The target is a tetratricopeptide repeat protein.

Target sequence: MPESSPETHVIDFRAAEQLLEARDPRGAIRLLDSVITAHPENTAARLLRARAFFLAAQLRPAELEFQIVLEREPDNAFAHFALGRTLERAGRAEEARRHFRLAAALEPRPDFIEAARFALGTGNNDRAPGPQPPDGEPE

Starting minibinder: GMTREEIIEEIKELHDELMGPDPEQMAIIEELDKDTLKKILRVLRLAKETGDKEDIIGAVKVIPHLAREQLEKRAQ

The predicted pose of the binder on its target:
């Protein structure tokens, strides 16, 4: 019988990353369900599943997962940014703005700074559709 | 760039102004490394620049976590 080992869940995490890159967020969620069930304290897996929920347009589950990440890591700049994007798509611009500003203060990346400037519903929602992976590569 | 001492002095000024004096928390903050101090300073500067109560509340939540995380590392 296959065993649920740390090596298996590392493989599932990386496979979930590849599924997100291939635009299969629901497949990624299924792999990450297994990882998170076995290791509910794995904040990186929760963050990745939150991104998958966001890409699948399941905004309420995405918000919940990002909030869990932020309860554990209030200083996680990427999670603040991604929650801001989730709230923005849900039409909650003032809440999104607070998260975008905090993300930019914690980590002054150009994309975080730009989001903080445009959080008030200036009409540029379609420029940055979702969270980026932490180690993104140019296409 | 700012020295560590200059960063701590500005943090103290902003923290006192925005949240009121907290000598116990400032003593903890003064022990933090420069990278963590820079994050705290940027968060406090954000709250000062916007004047928004919700940005101040954000700083209140973030700063103790940054301090606590580093103190746990130093206790090892």
């Amino acid at each position: 019988m296959p065993e649920s080992s740390p090596e298996t869940h590392v493989i599932d995490f990386r496979a979930a990353e590849q599924l997100l890159e291939a635009r299969d967020p629901r497949g990624a969620i299924r792999l990450l369900d297994s990882v998170i069930t076995a290791h509910p304290e794995n904040t990186a897996a929760r963050l990745l599943r939150a991104r998958a929920f966001f890409l699948a347009a399941q905004l309420r589950p995405a918000e919940l997962e990002f909030q869990i990440v932020l309860e554990r890591e209030p200083d996680n700049a990427f999670a603040h940014f991604a929650l801001g994007r989730t709230l923005e798509r849900a039409g909650r611009a003032e809440e999104a703005r607070r998260h975008f500003r905090l993300a930019a203060a914690l980590e002054p990346r150009p994309d975080f700074i730009e989001a903080a400037r445009f959080a008030l519903g200036t009409g540029n929602n379609d420029r940055a559709p979702g969270p980026q992976p932490p180690d993104g590569e140019p296409e | 760039g700012m020295t560590r001492e200059e960063i701590i002095e500005e943090i103290k000024e902003l923290h006192d102004e925005l949240m009121g004096p907290d000598p116990e928390q400032m003593a903890i903050i003064e022990e933090l490394d420069k990278d963590t101090l820079k994050k705290i300073l940027r968060v406090l500067r954000l709250a000062k620049e916007t004047g928004d109560k919700e940005d101040i509340i954000g700083a209140v939540k973030v700063i103790p976590h940054l301090a606590r995380e580093q103190l746990e590392k130093r206790a090892q």

All structures and effects here are computed predictions, and none has been confirmed by experiment.

## Mutant 1: position 46

Problem: Leu46, in the binder's third helix, rests against target Arg101 and Ala105. What happens with lysine in place of Leu46?

Solution: The predicted effect is negative. Lysine still meets target Arg101 but loses Ala105, and a positive charge probably sits poorly beside an arginine.

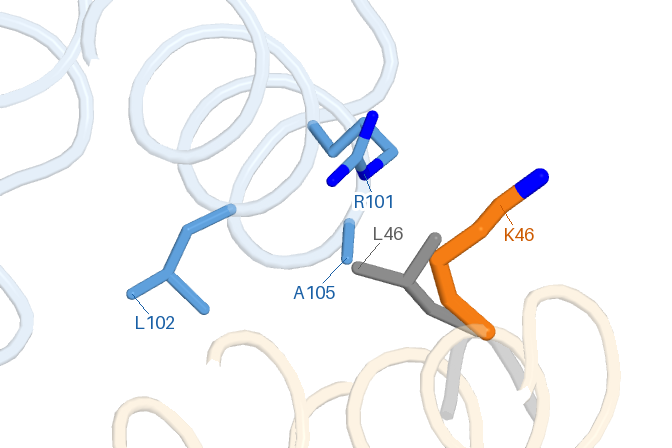
Lysine in place of Leu46 near target Arg101, Leu102 and Ala105, with the old side chain gray, the new one orange and target residues blue. In every panel, a dashed line is a polar contact in that particular model; the description keeps to bonds found in a majority of the models.

## Mutant 2: position 46

Problem: Against the same target residues, how does phenylalanine in place of Leu46 fare?

Solution: It is predicted to diminish binding. The ring adds contact with target Leu102, but binder Arg42 stops packing against target Ala105, and binder Asp52 loses its salt bridge to target Arg101. The extra bulk may unsettle its neighbours.

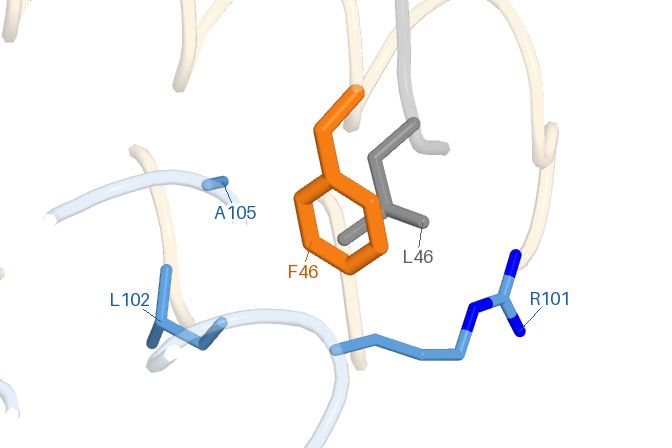
Phenylalanine in place of Leu46, with target Arg101, Leu102 and Ala105.

## Mutant 3: positions 42 and 66

Problem: Binder Arg42, in helix 3, hydrogen-bonds to the target backbone at Ala105 and Leu106 and lies against Pro108. Binder Leu66, in helix 4, touches target Asp75. What about histidine in place of Arg42 and tyrosine in place of Leu66?

Solution: The predicted effect is strongly negative, and no reliable binding arrangement emerges. Histidine may be too short to reach that backbone, though either mutation could be responsible.

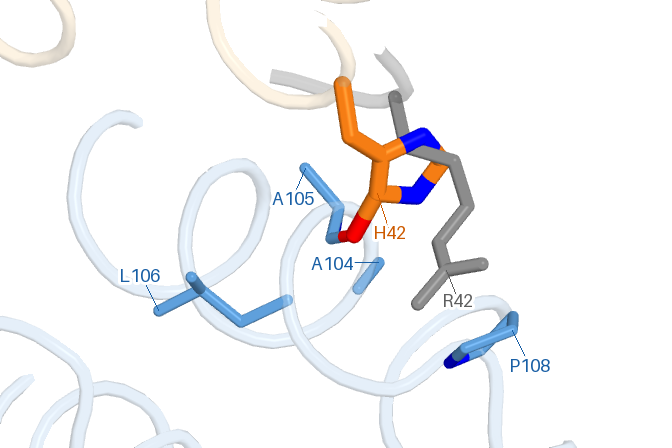
Histidine in place of Arg42, with target Ala104, Ala105, Leu106 and Pro108.

## Mutant 4: position 65

Problem: Binder His65, in helix 4, meets a target loop, touching Pro74 and hydrogen-bonding to Asp75 and the Arg72 backbone. What does lysine in place of His65 do?

Solution: It is predicted to diminish binding. The binder shifts, and lysine bonds to the backbone of target Glu71, keeping Pro74 but leaving Asp75. A flexible, charged side chain may seat this loop less well.

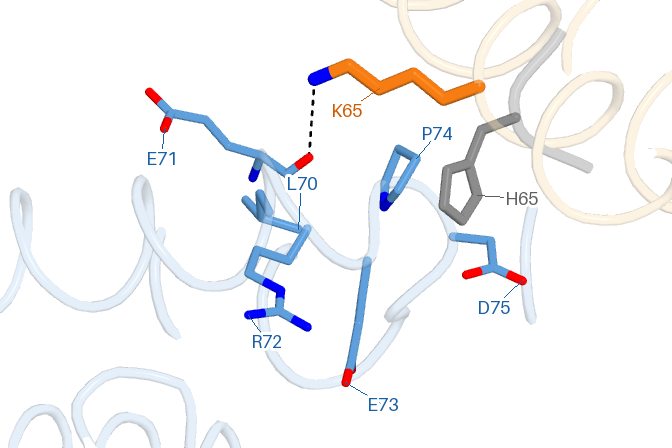
Lysine in place of His65, with target Leu70 through Asp75.

## Mutant 5: positions 42 and 69

Problem: Binder Arg42 holds the target backbone, while binder Glu69, in helix 4, sits near the like-charged target Asp75. What follows from aspartate in place of Arg42 and arginine in place of Glu69?

Solution: The predicted effect is negative. Arg69 forms a salt bridge with target Asp75, but Asp42 only grazes target Ala105. Losing the backbone hydrogen bonds probably outweighs the new charge pair.

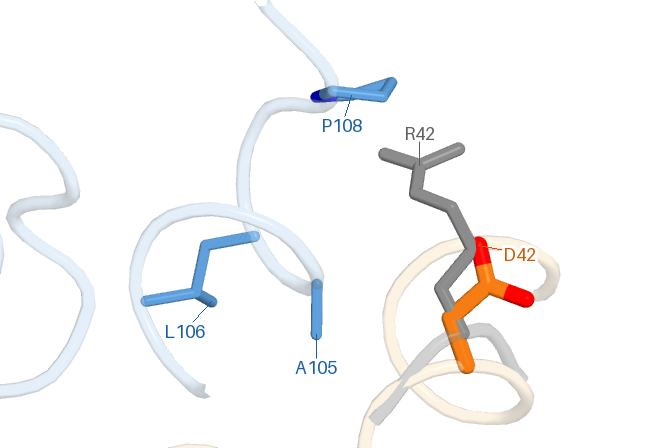
Aspartate in place of Arg42, with target Ala105, Leu106 and Pro108.

## Mutant 6: position 65

Problem: Return to binder His65 and its bonds to target Arg72 and Asp75. What would you expect from tryptophan in place of His65?

Solution: The predicted effect is probably negative. Tryptophan retains only the contact with target Pro74, perhaps because its large ring fits the loop awkwardly.

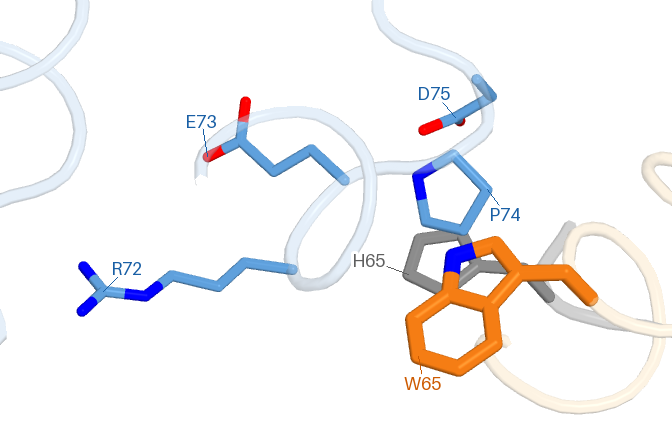
Tryptophan in place of His65, with target Arg72 through Asp75.

## Mutant 7: positions 42 and 65

Problem: Binder Arg42 and His65 bond to separate stretches of target backbone. What happens with glutamate in place of Arg42 and lysine in place of His65?

Solution: Together they are predicted to diminish binding sharply, and the binder cannot be placed with confidence. Lys65 alone costs less, which suggests that replacing Arg42 adds to the damage.

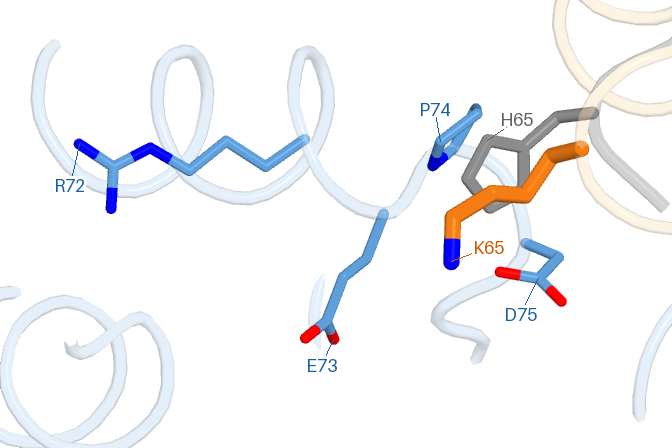
Lysine in place of His65, with target Arg72 through Asp75.

## Mutant 8: position 61

Problem: Binder Lys61, in helix 4, just brushes target Pro74. How does leucine in place of Lys61 compare?

Solution: The predicted effect is neutral, and the mutation is not kept. Leucine makes the same glancing contact, so its nonpolar surface probably finds little to cover.

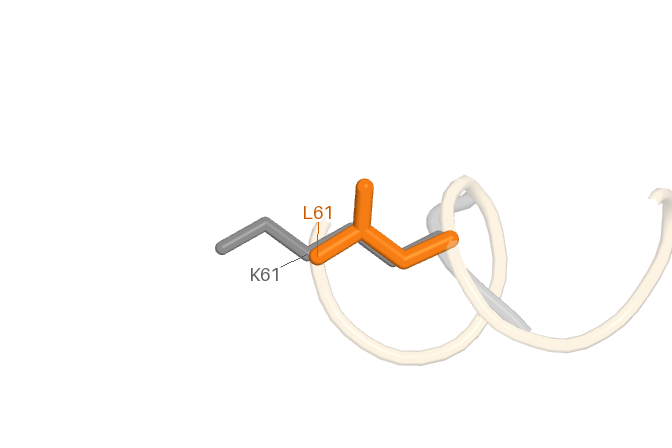
Leucine in place of Lys61, with no target residue near enough to draw.

## Mutant 9: positions 39 and 54

Problem: Binder Lys39, in helix 3, grazes target Leu106, and binder Glu54, in helix 4, lies against target Arg98. What about methionine in place of Lys39 and valine in place of Glu54?

Solution: The predicted effect is strongly negative. With no dependable model of the complex, contacts cannot explain the loss or assign it to either mutation.

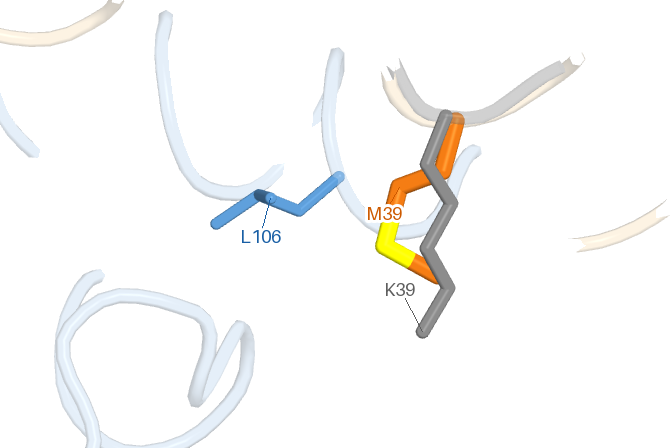
Methionine in place of Lys39, with target Leu106.

## Mutant 10: positions 35 and 58

Problem: Binder Asp35, in helix 3, makes no lasting target contact, and binder Gly58, in helix 4, scarcely reaches target Leu102. What comes of lysine in place of Asp35 and alanine in place of Gly58?

Solution: The pair is predicted to boost binding, and this becomes the best design so far. Ala58 settles against target Leu102, while Lys35 finds no steady partner. The added methyl group plausibly fills a gap and steadies the helix, although the charge reversal could also contribute.

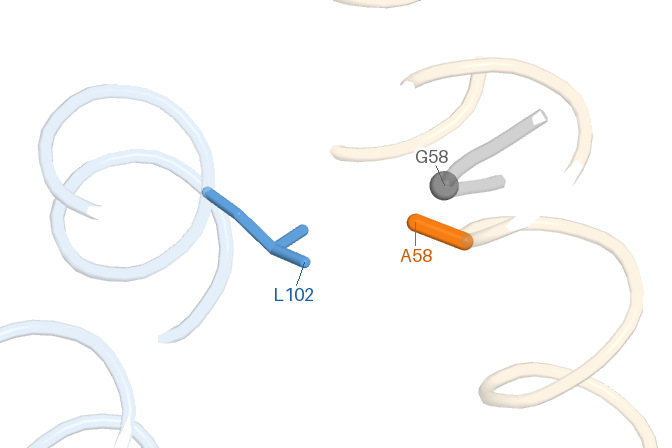
Alanine in place of Gly58, with target Leu102.

## Mutant 11: positions 62 and 65

Problem: Binder Val62, in helix 4, now touches target Pro74 and Asp75, while binder His65 engages the loop from Arg72 to Asp75. How do alanine in place of Val62 and tyrosine in place of His65 fare?

Solution: They are predicted to diminish binding. Ala62 loses target Pro74, and Tyr65 rests on the loop without histidine's hydrogen bonds. Either loss could matter.

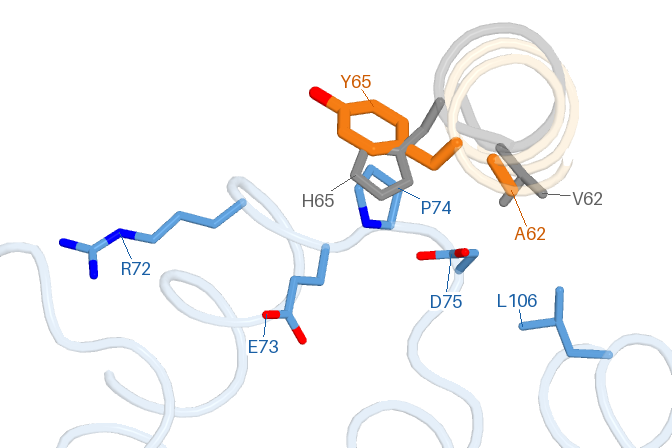
Alanine in place of Val62 and tyrosine in place of His65, with target Arg72 through Asp75 and Leu106.

## Mutant 12: positions 52 and 66

Problem: Asp52, in a binder loop, forms salt bridges with target Arg98 and Arg101, and binder Leu66 touches target Asp75. What happens with leucine in place of Asp52 and tyrosine in place of Leu66?

Solution: The predicted effect is large and negative. Tyr66 gains a hydrogen bond to target Asp75, but Leu52 hardly reaches the arginines. The lost salt bridges are a likely cause, yet Tyr66 also appears in mutant 3 and may share the blame.

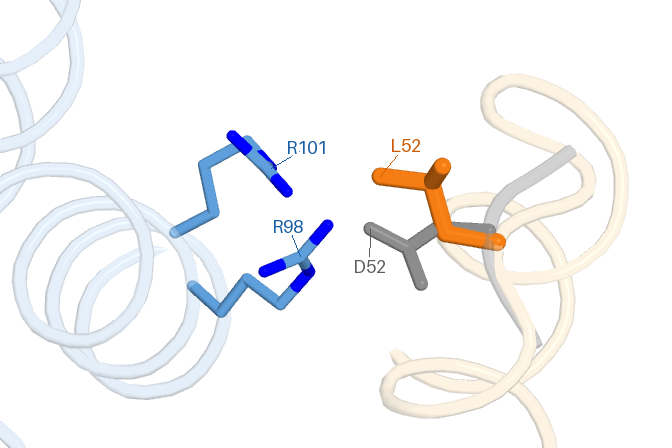
Leucine in place of Asp52, with target Arg98 and Arg101.

## Mutant 13: position 55

Problem: Binder Asp55, in helix 4, also forms a salt bridge with target Arg101. What does isoleucine in place of Asp55 do?

Solution: The predicted effect is positive, so Ile55 joins the best design so far. The salt bridge disappears and isoleucine only skims target Leu102, while binder Asp52 gains packing against target Arg98. These contacts do not clearly explain the gain.

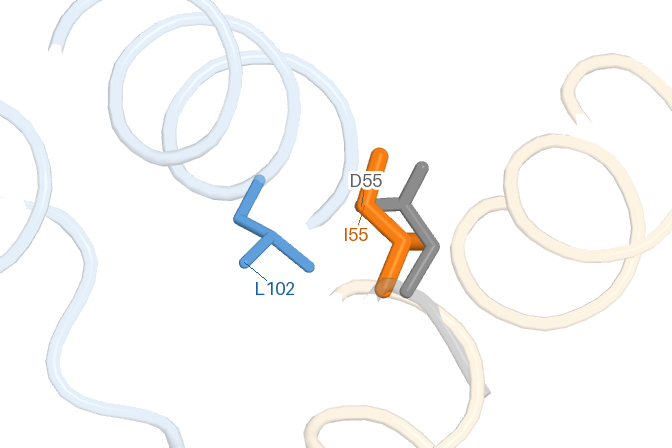
Isoleucine in place of Asp55 near target Leu102, with the old binder overlaid on the new pose.

## Mutant 14: positions 61 and 66

Problem: Binder Lys61 now forms a salt bridge with target Glu71 and touches Pro74, while binder Leu66 still meets target Asp75. What about arginine in place of Lys61 and isoleucine in place of Leu66?

Solution: Predicted binding is about unchanged, and neither is kept. Ile66 preserves its contact, while Arg61 loses the salt bridge, suggesting that this pairing contributes little.

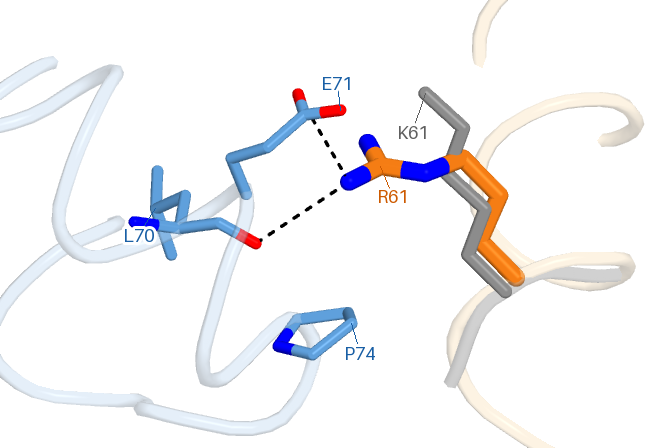
Arginine in place of Lys61, with target Leu70, Glu71 and Pro74.

## Mutant 15: positions 38 and 65

Problem: Binder Lys38, in helix 3, has no stable target partner, whereas binder His65 bonds to target Arg72 and Asp75. What follows from arginine in place of Lys38 and tyrosine in place of His65?

Solution: The predicted effect is neutral, and both are set aside. Arg38 stays unengaged, and Tyr65 lies along target Glu73, Pro74 and Asp75, where packing may offset the lost hydrogen bonds. This points tentatively to Ala62 as the liability in mutant 11.

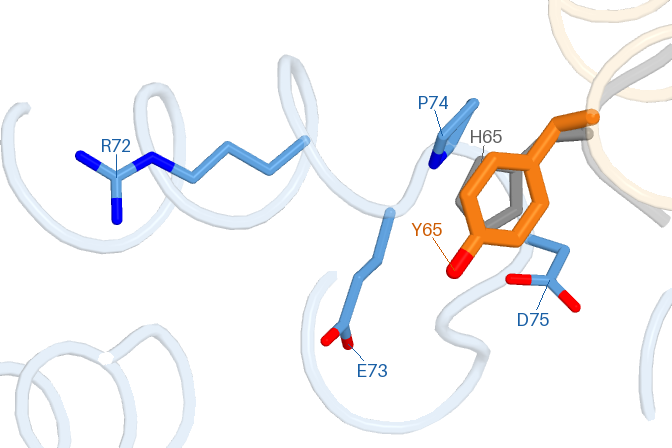
Tyrosine in place of His65, with target Arg72 through Asp75.

## Mutant 16: position 54

Problem: Binder Glu54 leans on target Arg98. What would you expect from lysine in place of Glu54?

Solution: Predicted binding hardly moves, so glutamate stays. Lysine keeps the packing despite facing a like charge, which suggests that charge matters little here.

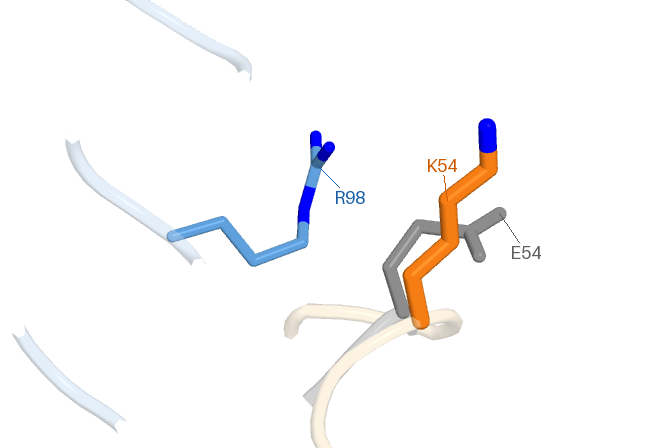
Lysine in place of Glu54, with target Arg98.

## Mutant 17: positions 66 and 70

Problem: Binder Leu66 touches target Asp75, and binder Gln70, a helical turn later, has no persistent target contact. How do serine in place of Leu66 and tyrosine in place of Gln70 fare?

Solution: They are predicted to boost binding, and both enter the best design so far. Ser66 hydrogen-bonds to target Asp75, which also gains a salt bridge from binder Lys39. Binder Ile55 and Val62 add packing against target Leu102 and Leu106, respectively, while binder His65 releases the target backbone. A small hydroxyl side chain probably suits the carboxylate better than leucine, though Tyr70, despite lacking steady contact, may help indirectly.

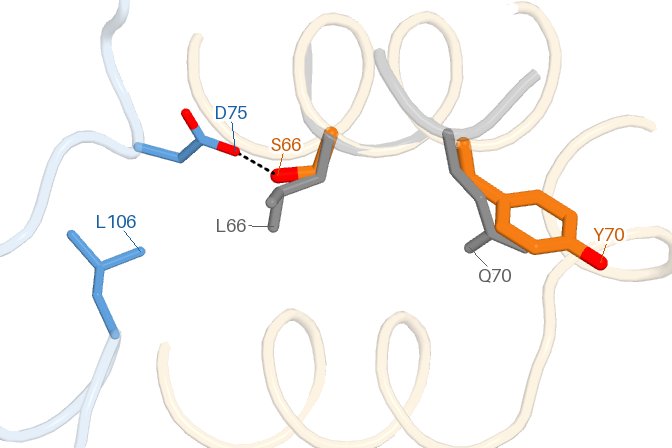
Serine in place of Leu66 and tyrosine in place of Gln70, with target Asp75 and Leu106.

## Mutant 18: positions 46 and 49

Problem: Binder Leu46 now nestles among target Arg101, Leu102 and Ala105, while binder Glu49, also in helix 3, has no regular target partner. What happens with valine in place of Leu46 and glutamine in place of Glu49?

Solution: The pair is predicted to diminish binding greatly. The binder adopts a different pose, with Val46 against target Ala105 and Leu106 and Gln49 unengaged. Valine may be too short for leucine's place, though its effect is not isolated.

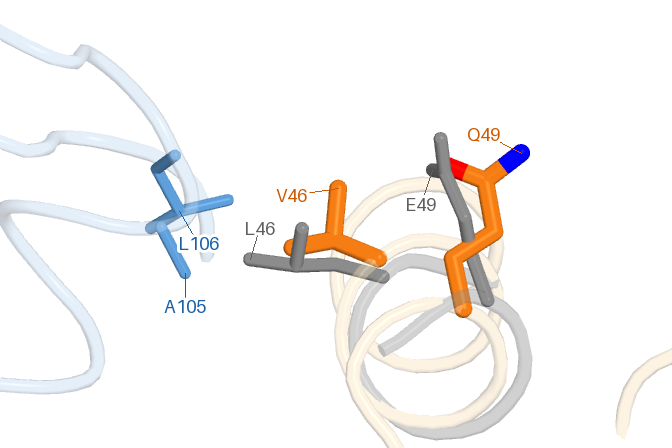
Valine in place of Leu46 and glutamine in place of Glu49 near target Ala105 and Leu106, with the old binder overlaid on the new pose.

## Mutant 19: position 65

Problem: Binder His65 now covers target Pro74 and Asp75 and hydrogen-bonds to the latter. What does methionine in place of His65 do?

Solution: The predicted effect is neutral, and histidine stays. Methionine keeps the packing without the hydrogen bond, so fit may matter more here, at least with binder Ser66 available to target Asp75.

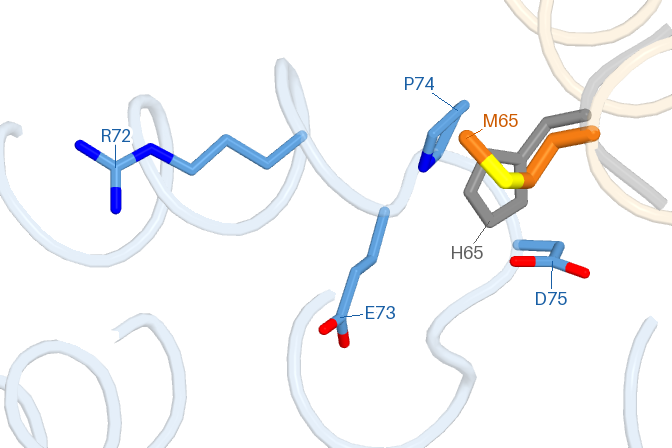
Methionine in place of His65, with target Arg72 through Asp75.

## What this target wants

The best design overall is mutant 17, carrying Lys35, Ile55, Ala58, Ser66 and Tyr70. It is predicted to bind far better than the start, with a confidently modelled interface.

Final sequence: GMTREEIIEEIKELHDELMGPDPEQMAIIEELDKKTLKKILRVLRLAKETGDKEIIIAAVKVIPHSAREYLEKRAQ

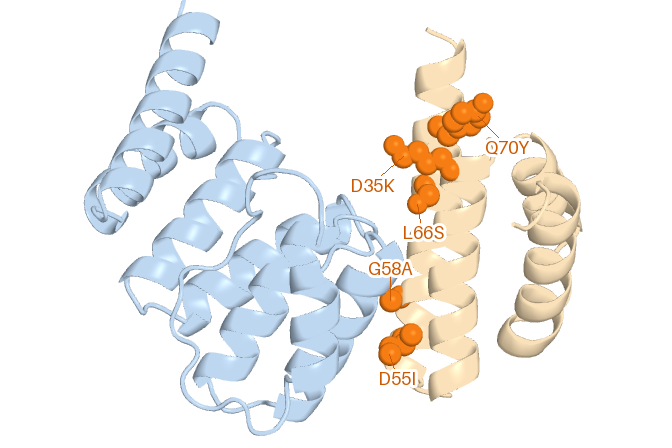
The final complex, with the target pale blue, the binder pale orange and side chains that differ from the start as orange spheres.

On binder helix 3, the predictions favor arginine at 42 to reach the target backbone at Ala105 and Leu106, and leucine at 46 to fit among target Arg101, Leu102 and Ala105. On helix 4, they favor nonpolar Ile55, Ala58 and Val62 over target Leu102, Leu106 and Pro74.

Around this core, they favor an acidic residue at binder position 52 facing target Arg98, and binder Ser66 and Lys39 as polar partners for target Asp75. Binder position 65 suits a side chain that meets both target Pro74 and Asp75, as histidine, methionine and probably tyrosine can. Positions 54 and 61 tolerate some change.

The predictions argue against lysine or phenylalanine at 46, and lysine or probably tryptophan at 65. Replacing Arg42, shortening Leu46 or Val62, removing the charge at 39 or 52, and putting tyrosine at 66 also look unfavorable. These last cautions, like the support for Ala58 and Ser66, rest on paired mutations and are less certain.